# Fitting an antibody Fv to a Cro/CI family regulator

The target, a Cro/CI family transcriptional regulator from Enterobacterales, offers a patchwork of charged side chains, small hydrophobic surfaces and exposed backbone. A binder must cover the greasy parts while giving partners to the polar groups it takes out of water.

Target sequence: METLKRYMASLSPKQKRAFAESCGTTINYLRKVMSTGSVIGPEICVQIEIQSGGAVSRQSLNPENWQRIWPELKGTESTTENNEV

Starting Fv: VH: EVQLQESGPSLVKPSQTLSLTCSVTGDIDKVLHYSWIRKFPGNKLEYMGYINVIGRTKYHPSLKSRISITRDTSKNQYYLQLNSVTTEDTATYYCASLNIDVWGAGTTVTVSS VL: DIVLTQSPATLSVTPGDSVSLSCRASQSIDKALHWYQQKSHESPRLLIKYADQRESGIPSRFSGSGSGTDFTLSINSVETEDFGMYFCQQAFNGHLTFGGGTKLEIK

Modelled complex:
Amino acid sequence: METLKRYMASLSPKQKRAFAESCGTTINYLRKVMSTGSVIGPEICVQIEIQSGGAVSRQSLNPENWQRIWPELKGTESTTENNEV
Amino acid sequence: EVQLQESGPSLVKPSQTLSLTCSVTGDIDKVLHYSWIRKFPGNKLEYMGYINVIGRTKYHPSLKSRISITRDTSKNQYYLQLNSVTTEDTATYYCASLNIDVWGAGTTVTVSS
Amino acid sequence: DIVLTQSPATLSVTPGDSVSLSCRASQSIDKALHWYQQKSHESPRLLIKYADQRESGIPSRFSGSGSGTDFTLSINSVETEDFGMYFCQQAFNGHLTFGGGTKLEIK
Repeated sequence: METLKRYMASLSPKQKRAFAESCGTTINYLRKVMSTGSVIGPEICVQIEIQSGGAVSRQSLNPENWQRIWPELKGTESTTENNEV
Repeated sequence: EVQLQESGPSLVKPSQTLSLTCSVTGDIDKVLHYSWIRKFPGNKLEYMGYINVIGRTKYHPSLKSRISITRDTSKNQYYLQLNSVTTEDTATYYCASLNIDVWGAGTTVTVSS
Repeated sequence: DIVLTQSPATLSVTPGDSVSLSCRASQSIDKALHWYQQKSHESPRLLIKYADQRESGIPSRFSGSGSGTDFTLSINSVETEDFGMYFCQQAFNGHLTFGGGTKLEIK
């Protein structure tokens, strides 16, 4: 959840709303789950990973269950992270 | 309100590096990432990769050894570099911000001796 | 890689006909599938996101359905402006693969 909070903090208010919409959810839902630590649904976790450019991985959003939900990711080569040059 | 425009050479020789620029104008308040996509002769689309607003990149695995996407935020420009091109890289190249469904008009690049 | 297979490759119709375009994924992608239209000499345009959510400004004659591996784009009463290429795109992983496309053309 901390990775999501850090990514969201890097966005402007309009970008936060656009991010939530692009993930198929609302900014209010994302604020709620970040505040409560509630589990985010699998489909939204996938979109958070894609829309954040991998800054927030689906595994980090569901560390207890990701292997059960996405068994195809076991042994998948991790992508190289790249900071802005 | 956001406009994207591709620019660069229309002809590149095999084994050279293809370099394209995406120039961005307008209100980028909702933009989360910029993507490069190409359309081959025969109307096949290939997603090449993207760079997000914090500078992280992700590339299609088939291109990972040859592709680089970079940016200059002071100019609102995004760059594609594709090394070691062959005639199979002949395509129309688009830059796009898919999260707001905005595409450039595309630029056709021919790779030929 | 996730492979998207679109069928038919070409669909010839008369304006007013209703049609369905198919996209099949090589593995389950839940509802992470988008549909794009590309008319001649234009850039692609998003029609449907997440299998069945019509994008703002897209006419109601366009609809999407499906989940898992089988997806359909339906066009109810095709209009002359609808002719062109249709692509599906998966958004289940960061590769964002496109299907091979379906050409919708006038009979």

All structures and binding effects here are model predictions, not experimental findings. Numbering is sequential along each chain. Binder residues are marked VH or VL, and all others belong to the target. Each variant is built on and compared with the incumbent, the best design so far.

## Variant 1: VH asparagine 52 to tyrosine; VL alanine 32 to glutamate, glycine 94 to arginine

Binding after these swaps is predicted to be far weaker. No reliable pose emerges. VH Asn52 had hydrogen-bonded to the Ser52 backbone, while VL Ala32 and VL Gly94 only grazed Gln47 and Ile50. Any of the larger replacements might crowd the interface.

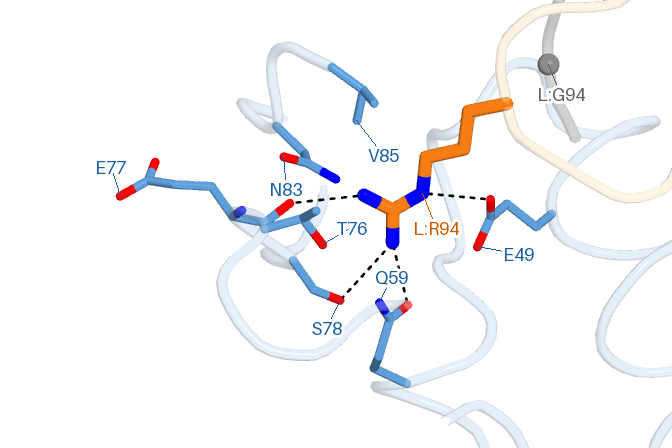
VL glycine 94 to arginine with Glu49, Gln59 and Glu77, showing the old side chain in gray, the new in orange and target residues in blue. These views use one predicted model apiece and draw its polar contacts as dashes; the discussion ignores those that don't recur across predictions.

## Variant 2: VH aspartate 29 to valine, lysine 30 to threonine, lysine 58 to asparagine

Bearing these swaps, the Fv is expected to bind less strongly. Its placement is again uncertain. Valine cannot reproduce the salt bridge from VH Asp29 to Lys14, a possible cost. VH Lys30 had rested against Ala18, and VH Lys58 had no stable partner.

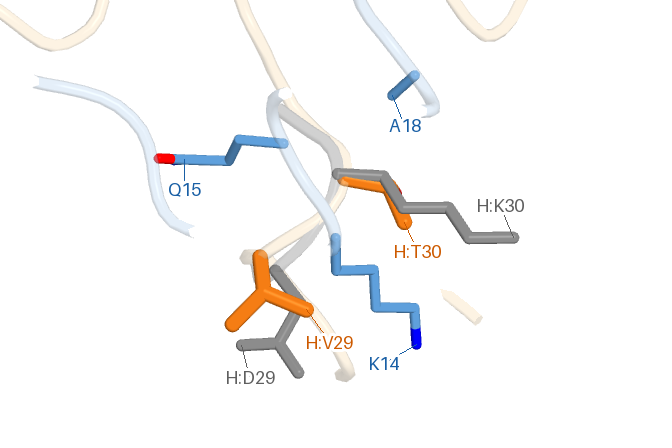
VH aspartate 29 to valine and lysine 30 to threonine, with Lys14, Gln15 and Ala18.

## Variant 3: VH glycine 55 to glutamine; VL glycine 94 to arginine

This variant is probably a stronger binder than the incumbent, by prediction, and replaces it. Where glycine offered almost nothing, VL Arg94 lies against Ile50, Gly53 and Gly54 and forms a salt bridge with Glu81. Its long stem and charged tip seem suited to this mixed surface, which casts suspicion on the other swaps in variant 1. VH Gln55 only brushes Val85, though it may contribute.

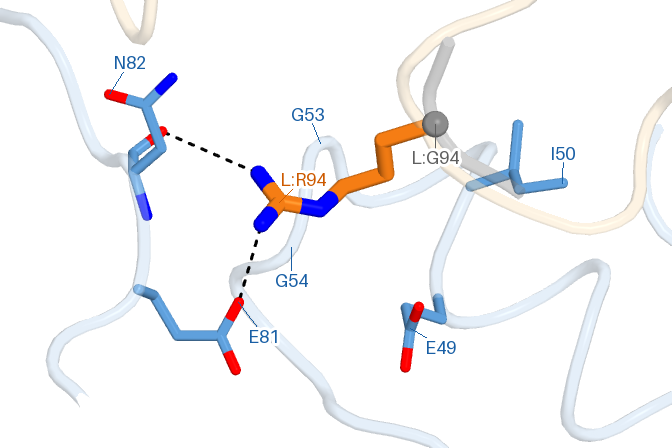
VL glycine 94 to arginine, with Ile50, Gly53, Gly54 and Glu81.

## Variant 4: VH asparagine 99 to arginine; VL phenylalanine 92 to isoleucine

Predicted binding after these swaps is much weaker. No dependable pose remains. VH Asn99 had hydrogen-bonded to Ser22, and VL Phe92 had covered Val46, Trp70 and Glu72. Arginine may be too long for the first site, or branched isoleucine a poor substitute for the ring.

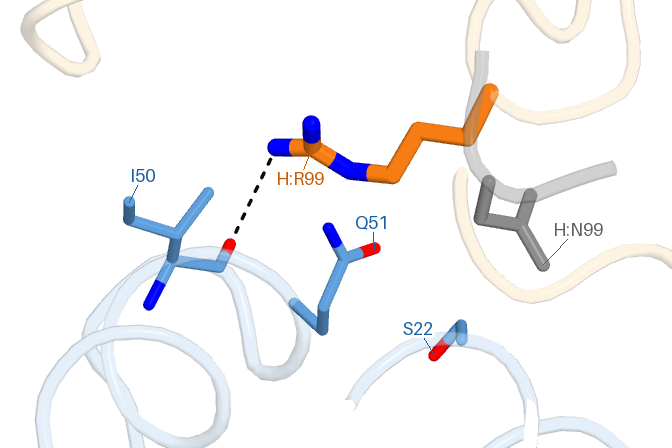
VH asparagine 99 to arginine, with Ser22, Ile50 and Gln51.

## Variant 5: VL phenylalanine 92 to tyrosine, asparagine 93 to threonine

With this pair, the Fv is modelled to bind more strongly and becomes the incumbent. VL Tyr92 keeps the Val46 contact and the backbone hydrogen bond to Arg58, gives up packing against Trp70, and hydrogen-bonds to Glu72. A hydroxyl serving that carboxylate is a plausible gain, since VL Thr93, like the asparagine, only skims Ile50 and Arg58.

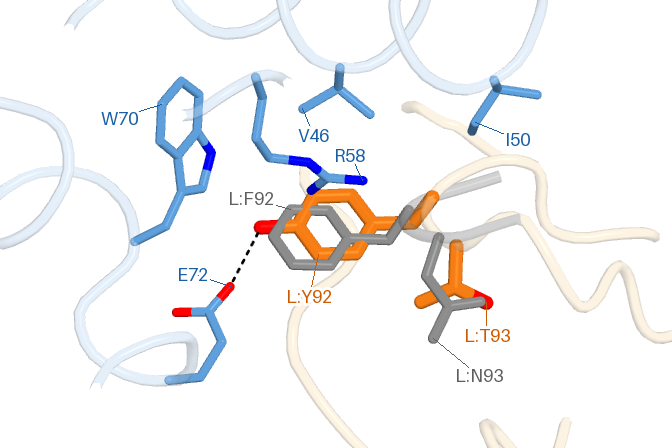
VL phenylalanine 92 to tyrosine and asparagine 93 to threonine, with Val46, Arg58, Trp70 and Glu72.

## Variant 6: VH isoleucine 54 to valine, arginine 56 to isoleucine; VL aspartate 30 to serine

This variant is predicted to be a stronger binder than the incumbent, and all three swaps carry forward. VL Asp30 had placed a negative charge beside Glu43, whereas serine hydrogen-bonds to it, likely turning repulsion into attraction. VH Val54 retains the Tyr7 contact, and VH Ile56 keeps Ala55 but loses Val85.

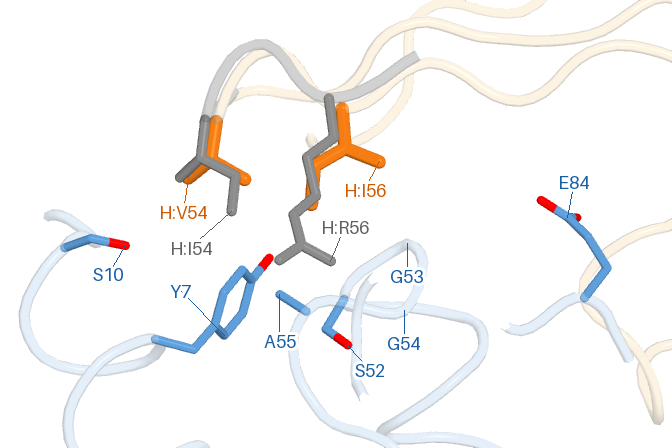
VH arginine 56 to isoleucine and isoleucine 54 to valine, with Tyr7, Gly53 and Ala55.

## Variant 7: VH aspartate 29 to tyrosine, tyrosine 50 to phenylalanine; VL tyrosine 92 to phenylalanine

Computed binding after these swaps is weaker. VL Phe92 regains Trp70 but cannot hydrogen-bond to Glu72. VH Tyr29 and VH Phe50 preserve packing against Lys14 and Gly53, yet the salt bridge from VH Asp27 to Lys14 disappears. Either polar loss could matter.

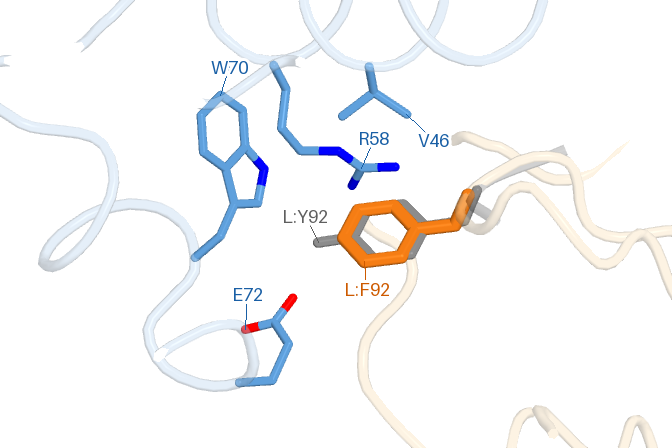
VL tyrosine 92 to phenylalanine, with Val46, Arg58, Trp70 and Glu72.

## Variant 8: VL lysine 31 to arginine, alanine 32 to leucine, alanine 91 to valine

Bearing these swaps, the Fv is predicted to bind more strongly and takes over as incumbent. VL Arg31 forms a salt bridge with Glu43, which lysine scarcely reached. VL Leu32 packs against Glu43 and Val46, apparently filling space that alanine left open, although VL Tyr92 loses its Val46 contact. VL Val91 keeps the backbone hydrogen bond to Gln47.

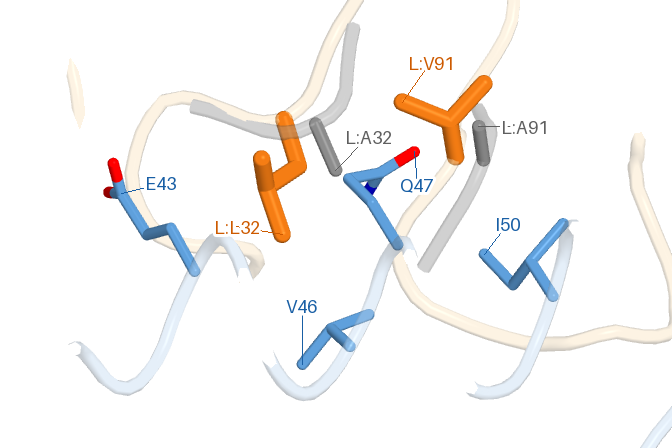
VL alanine 91 to valine and alanine 32 to leucine, with Glu43, Val46, Gln47 and Ile50.

## Variant 9: VH asparagine 52 to histidine; VL tyrosine 92 to leucine

This variant is expected to be a far weaker binder than the incumbent. VH His52 trades the hydrogen bond to the Ser52 backbone for bonds to Tyr7 and the Gln51 backbone. VL Leu92 reaches Val46 but abandons Glu72. The new contacts apparently do not make up for the old.

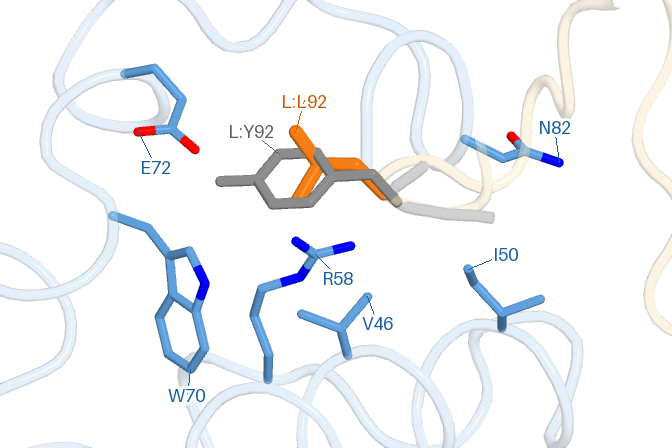
VL tyrosine 92 to leucine, with Val46, Arg58 and Glu72.

## Variant 10: VH tyrosine 50 to leucine; VL tyrosine 92 to phenylalanine

Binding after this pair is modelled as weaker. VH Leu50 still covers Gly53, while VL Phe92 again touches Trp70 and forfeits the Glu72 hydrogen bond. This echoes variant 7, but both variants also alter VH Tyr50, so neither isolates the cause.

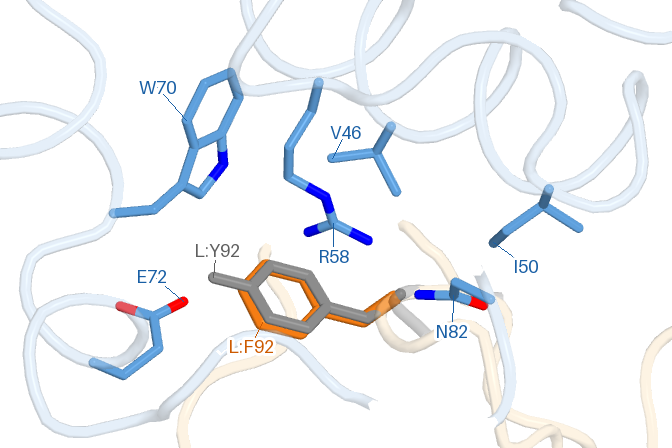
VL tyrosine 92 to phenylalanine, with Arg58, Trp70 and Glu72.

## Variant 11: VH lysine 30 to aspartate, glutamine 55 to glycine

So modified, the Fv is predicted to bind less strongly. VH position 30 only grazes Ala18 in either form, and VH position 55 has no lasting partner. Contacts shift around Lys14 and Gln51, but they do not clearly explain the decline.

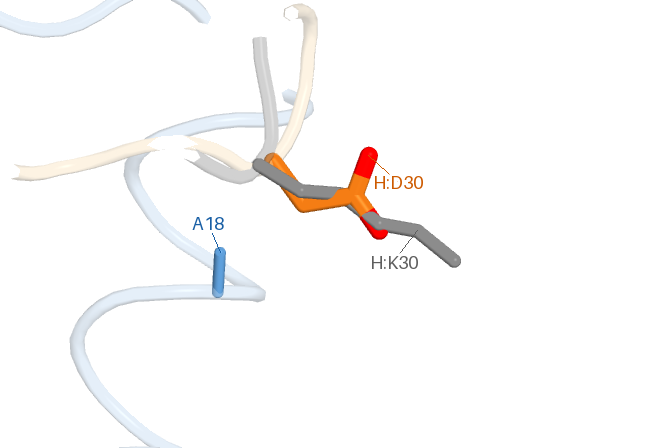
VH lysine 30 to aspartate, with Ala18.

## Variant 12: VH histidine 33 to asparagine, isoleucine 56 to arginine; VL arginine 31 to lysine

This variant is expected to bind about as well as the incumbent, which stays. VH Asn33 loses histidine's hold on Gln51, VH Arg56 keeps Ala55 but not Gly53, and VL Lys31 drops the Glu43 salt bridge. These contacts look dispensable, suggesting that other swaps drove the gains in variants 6 and 8.

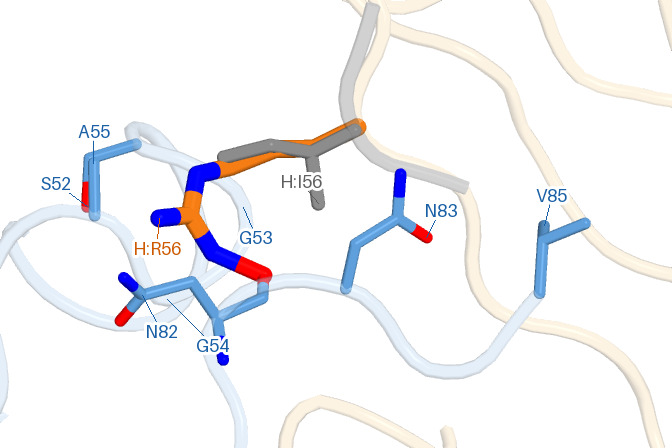
VH isoleucine 56 to arginine, with Gly53, Gly54 and Ala55.

## Variant 13: VH aspartate 27 to serine, leucine 32 to isoleucine; VL tyrosine 92 to arginine

Predicted binding after these swaps is far weaker. VL Arg92 forms a salt bridge with Glu72 but loses the ring's packing and the backbone bond to Arg58, so charge pairing alone seems insufficient. VH Ile32 keeps Gln15 and Phe19 but loses Ala18. VH Ser27 releases Lys14, which pairs with VH Asp29 instead.

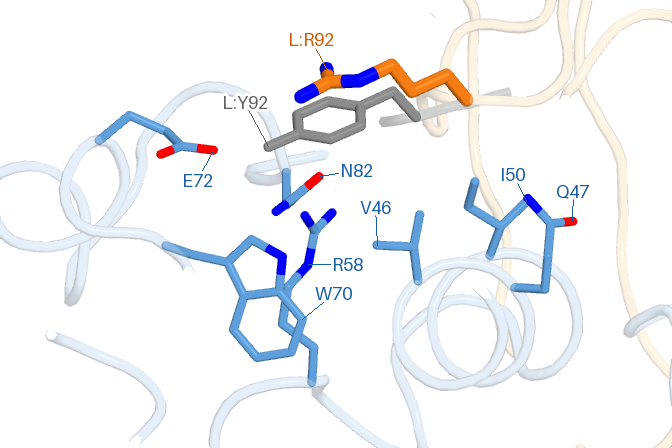
VL tyrosine 92 to arginine, with Arg58, Trp70 and Glu72.

## Variant 14: VH histidine 33 to leucine; VL arginine 31 to asparagine

Bearing these swaps, the Fv binds with roughly unchanged computed strength, and the incumbent stands. VH Leu33 loses the hydrogen bond to the Gln51 backbone, and VL Asn31 gives up the Glu43 salt bridge. Both positions again appear tolerant, though new contacts elsewhere may compensate.

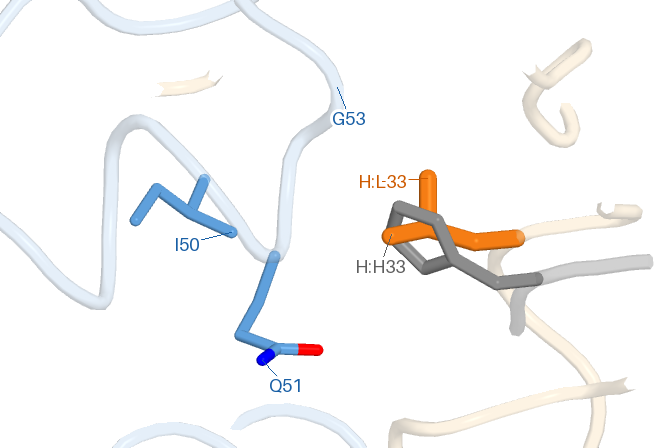
VH histidine 33 to leucine, with Ile50, Gln51 and Gly53.

## Variant 15: VH aspartate 27 to tyrosine, histidine 33 to arginine, tyrosine 50 to phenylalanine

In prediction this variant is about level with the incumbent and is not kept. VH Tyr27 leaves Lys14 to VH Asp29, VH Arg33 bonds to the backbone of Ile50 instead of Gln51, and VH Phe50 still covers Gly53. Tolerance of this phenylalanine points toward the other swaps as the trouble in variant 7.

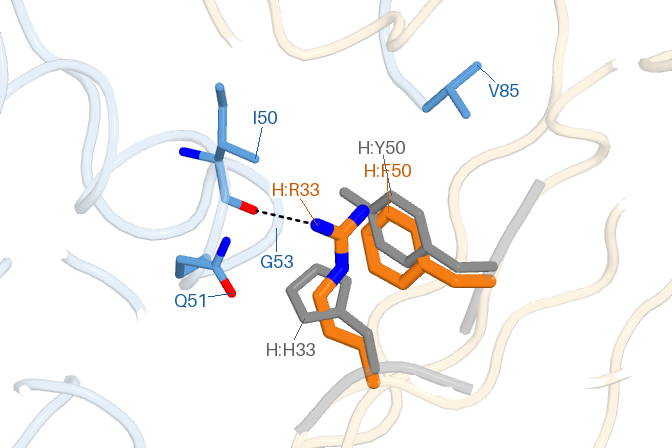
VH histidine 33 to arginine and tyrosine 50 to phenylalanine, with Ile50, Gln51 and Gly53.

## Variant 16: VH aspartate 27 to asparagine, valine 53 to proline; VL arginine 31 to lysine

Binding after these swaps is expected to be weaker. The salt bridges from VH Asp27 and VL Arg31 go, but such losses were tolerated earlier. VH Val53 had touched the target only lightly, yet proline may reshape its loop: VH Asn52 loses its bond to Ser52, and VH Val54 leaves Tyr7.

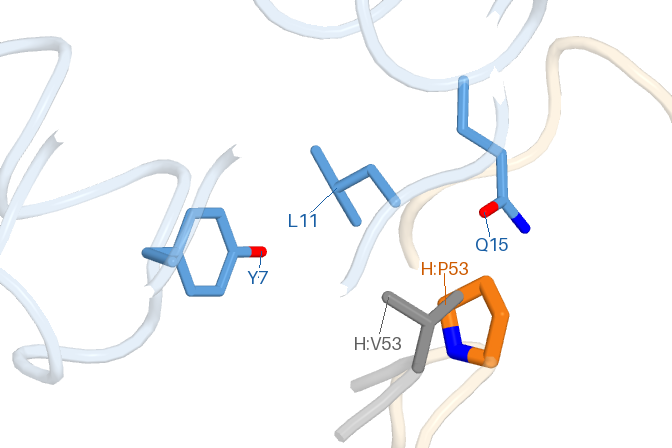
VH valine 53 to proline, with Tyr7, Leu11 and Gln15.

## Variant 17: VH tyrosine 50 to histidine, lysine 58 to tyrosine; VL threonine 93 to tyrosine

With these swaps, the Fv is modelled to bind less strongly. VH His50 adds a hydrogen bond to the Gly53 backbone, and VL Tyr93 makes only glancing contacts. VH Tyr58 loses lysine's bond to the Glu84 backbone and its packing against Val85, perhaps loosening the hold on the target's tail.

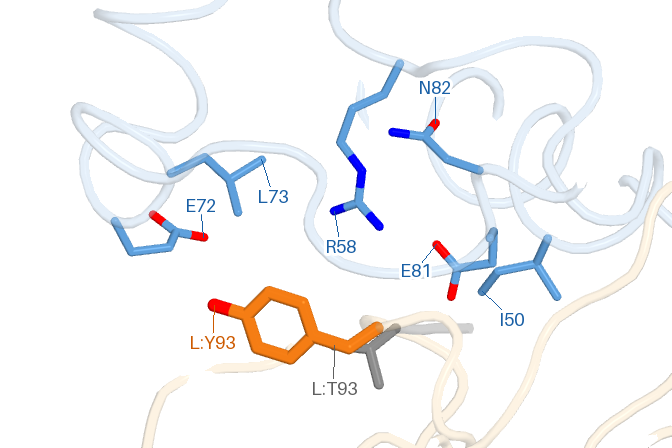
VL threonine 93 to tyrosine, with Ile50, Arg58, Glu72 and Leu73.

## Variant 18: VH valine 53 to proline, glutamine 55 to glycine

This variant is predicted to be a weaker binder than the incumbent. VH Pro53 loses valine's faint contacts with Tyr7, Leu11 and Gln15, while VH position 55 still has no partner. Contacts explain little here, but both swaps could alter the loop's backbone preferences.

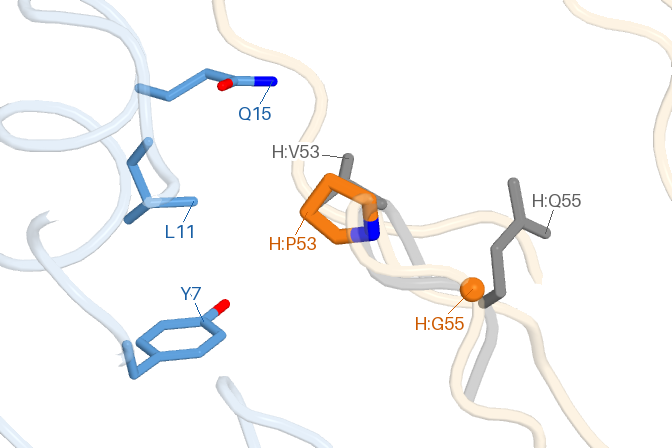
VH valine 53 to proline and glutamine 55 to glycine, with Tyr7, Leu11 and Gln15.

## The resulting Fv

Variant 8 is the best overall, with a confidently modelled interface and predicted binding far stronger than the start. It accumulates the swaps of variants 3, 5, 6 and 8.

Final Fv: VH: EVQLQESGPSLVKPSQTLSLTCSVTGDIDKVLHYSWIRKFPGNKLEYMGYINVVQITKYHPSLKSRISITRDTSKNQYYLQLNSVTTEDTATYYCASLNIDVWGAGTTVTVSS VL: DIVLTQSPATLSVTPGDSVSLSCRASQSISRLLHWYQQKSHESPRLLIKYADQRESGIPSRFSGSGSGTDFTLSINSVETEDFGMYFCQQVYTRHLTFGGGTKLEIK

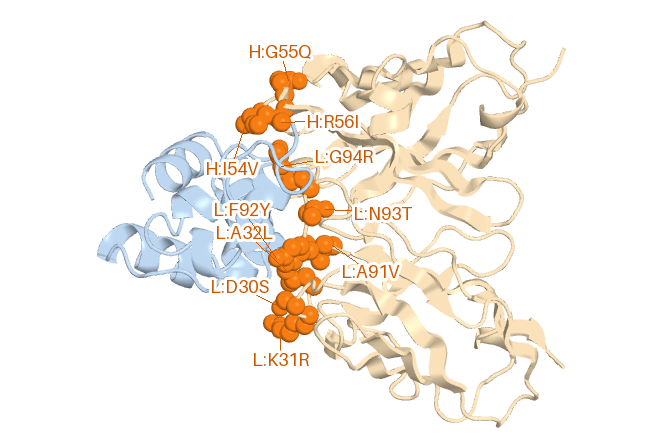
The whole final complex, with the target in pale blue, the binder in pale orange and side chains that differ from the start as orange spheres.

## What this target wants

Because the swaps came in groups, these preferences are inferences. On VL, the predictions favor tyrosine at 92 to pack against and hydrogen-bond to Glu72, and arginine at 94 to span Ile50 and reach the acidic tail. Near Glu43 and Val46, they favor a small neutral hydrogen-bond donor at VL 30 and leucine at VL 32.

On VH, they favor compact asparagines at 52 and 99 facing Ser52 and Ser22, leucine at 32 against Gln15, Ala18 and Phe19, lysine at 58 beside the tail, and an aspartate at 27 or 29 for Lys14. VH 33 and VL 31 appear permissive.

The predictions disfavor acids beside Glu43, replacing VL Tyr92, bulkier residues at VH 52 or 99, proline at VH 53 and glycine at VH 55.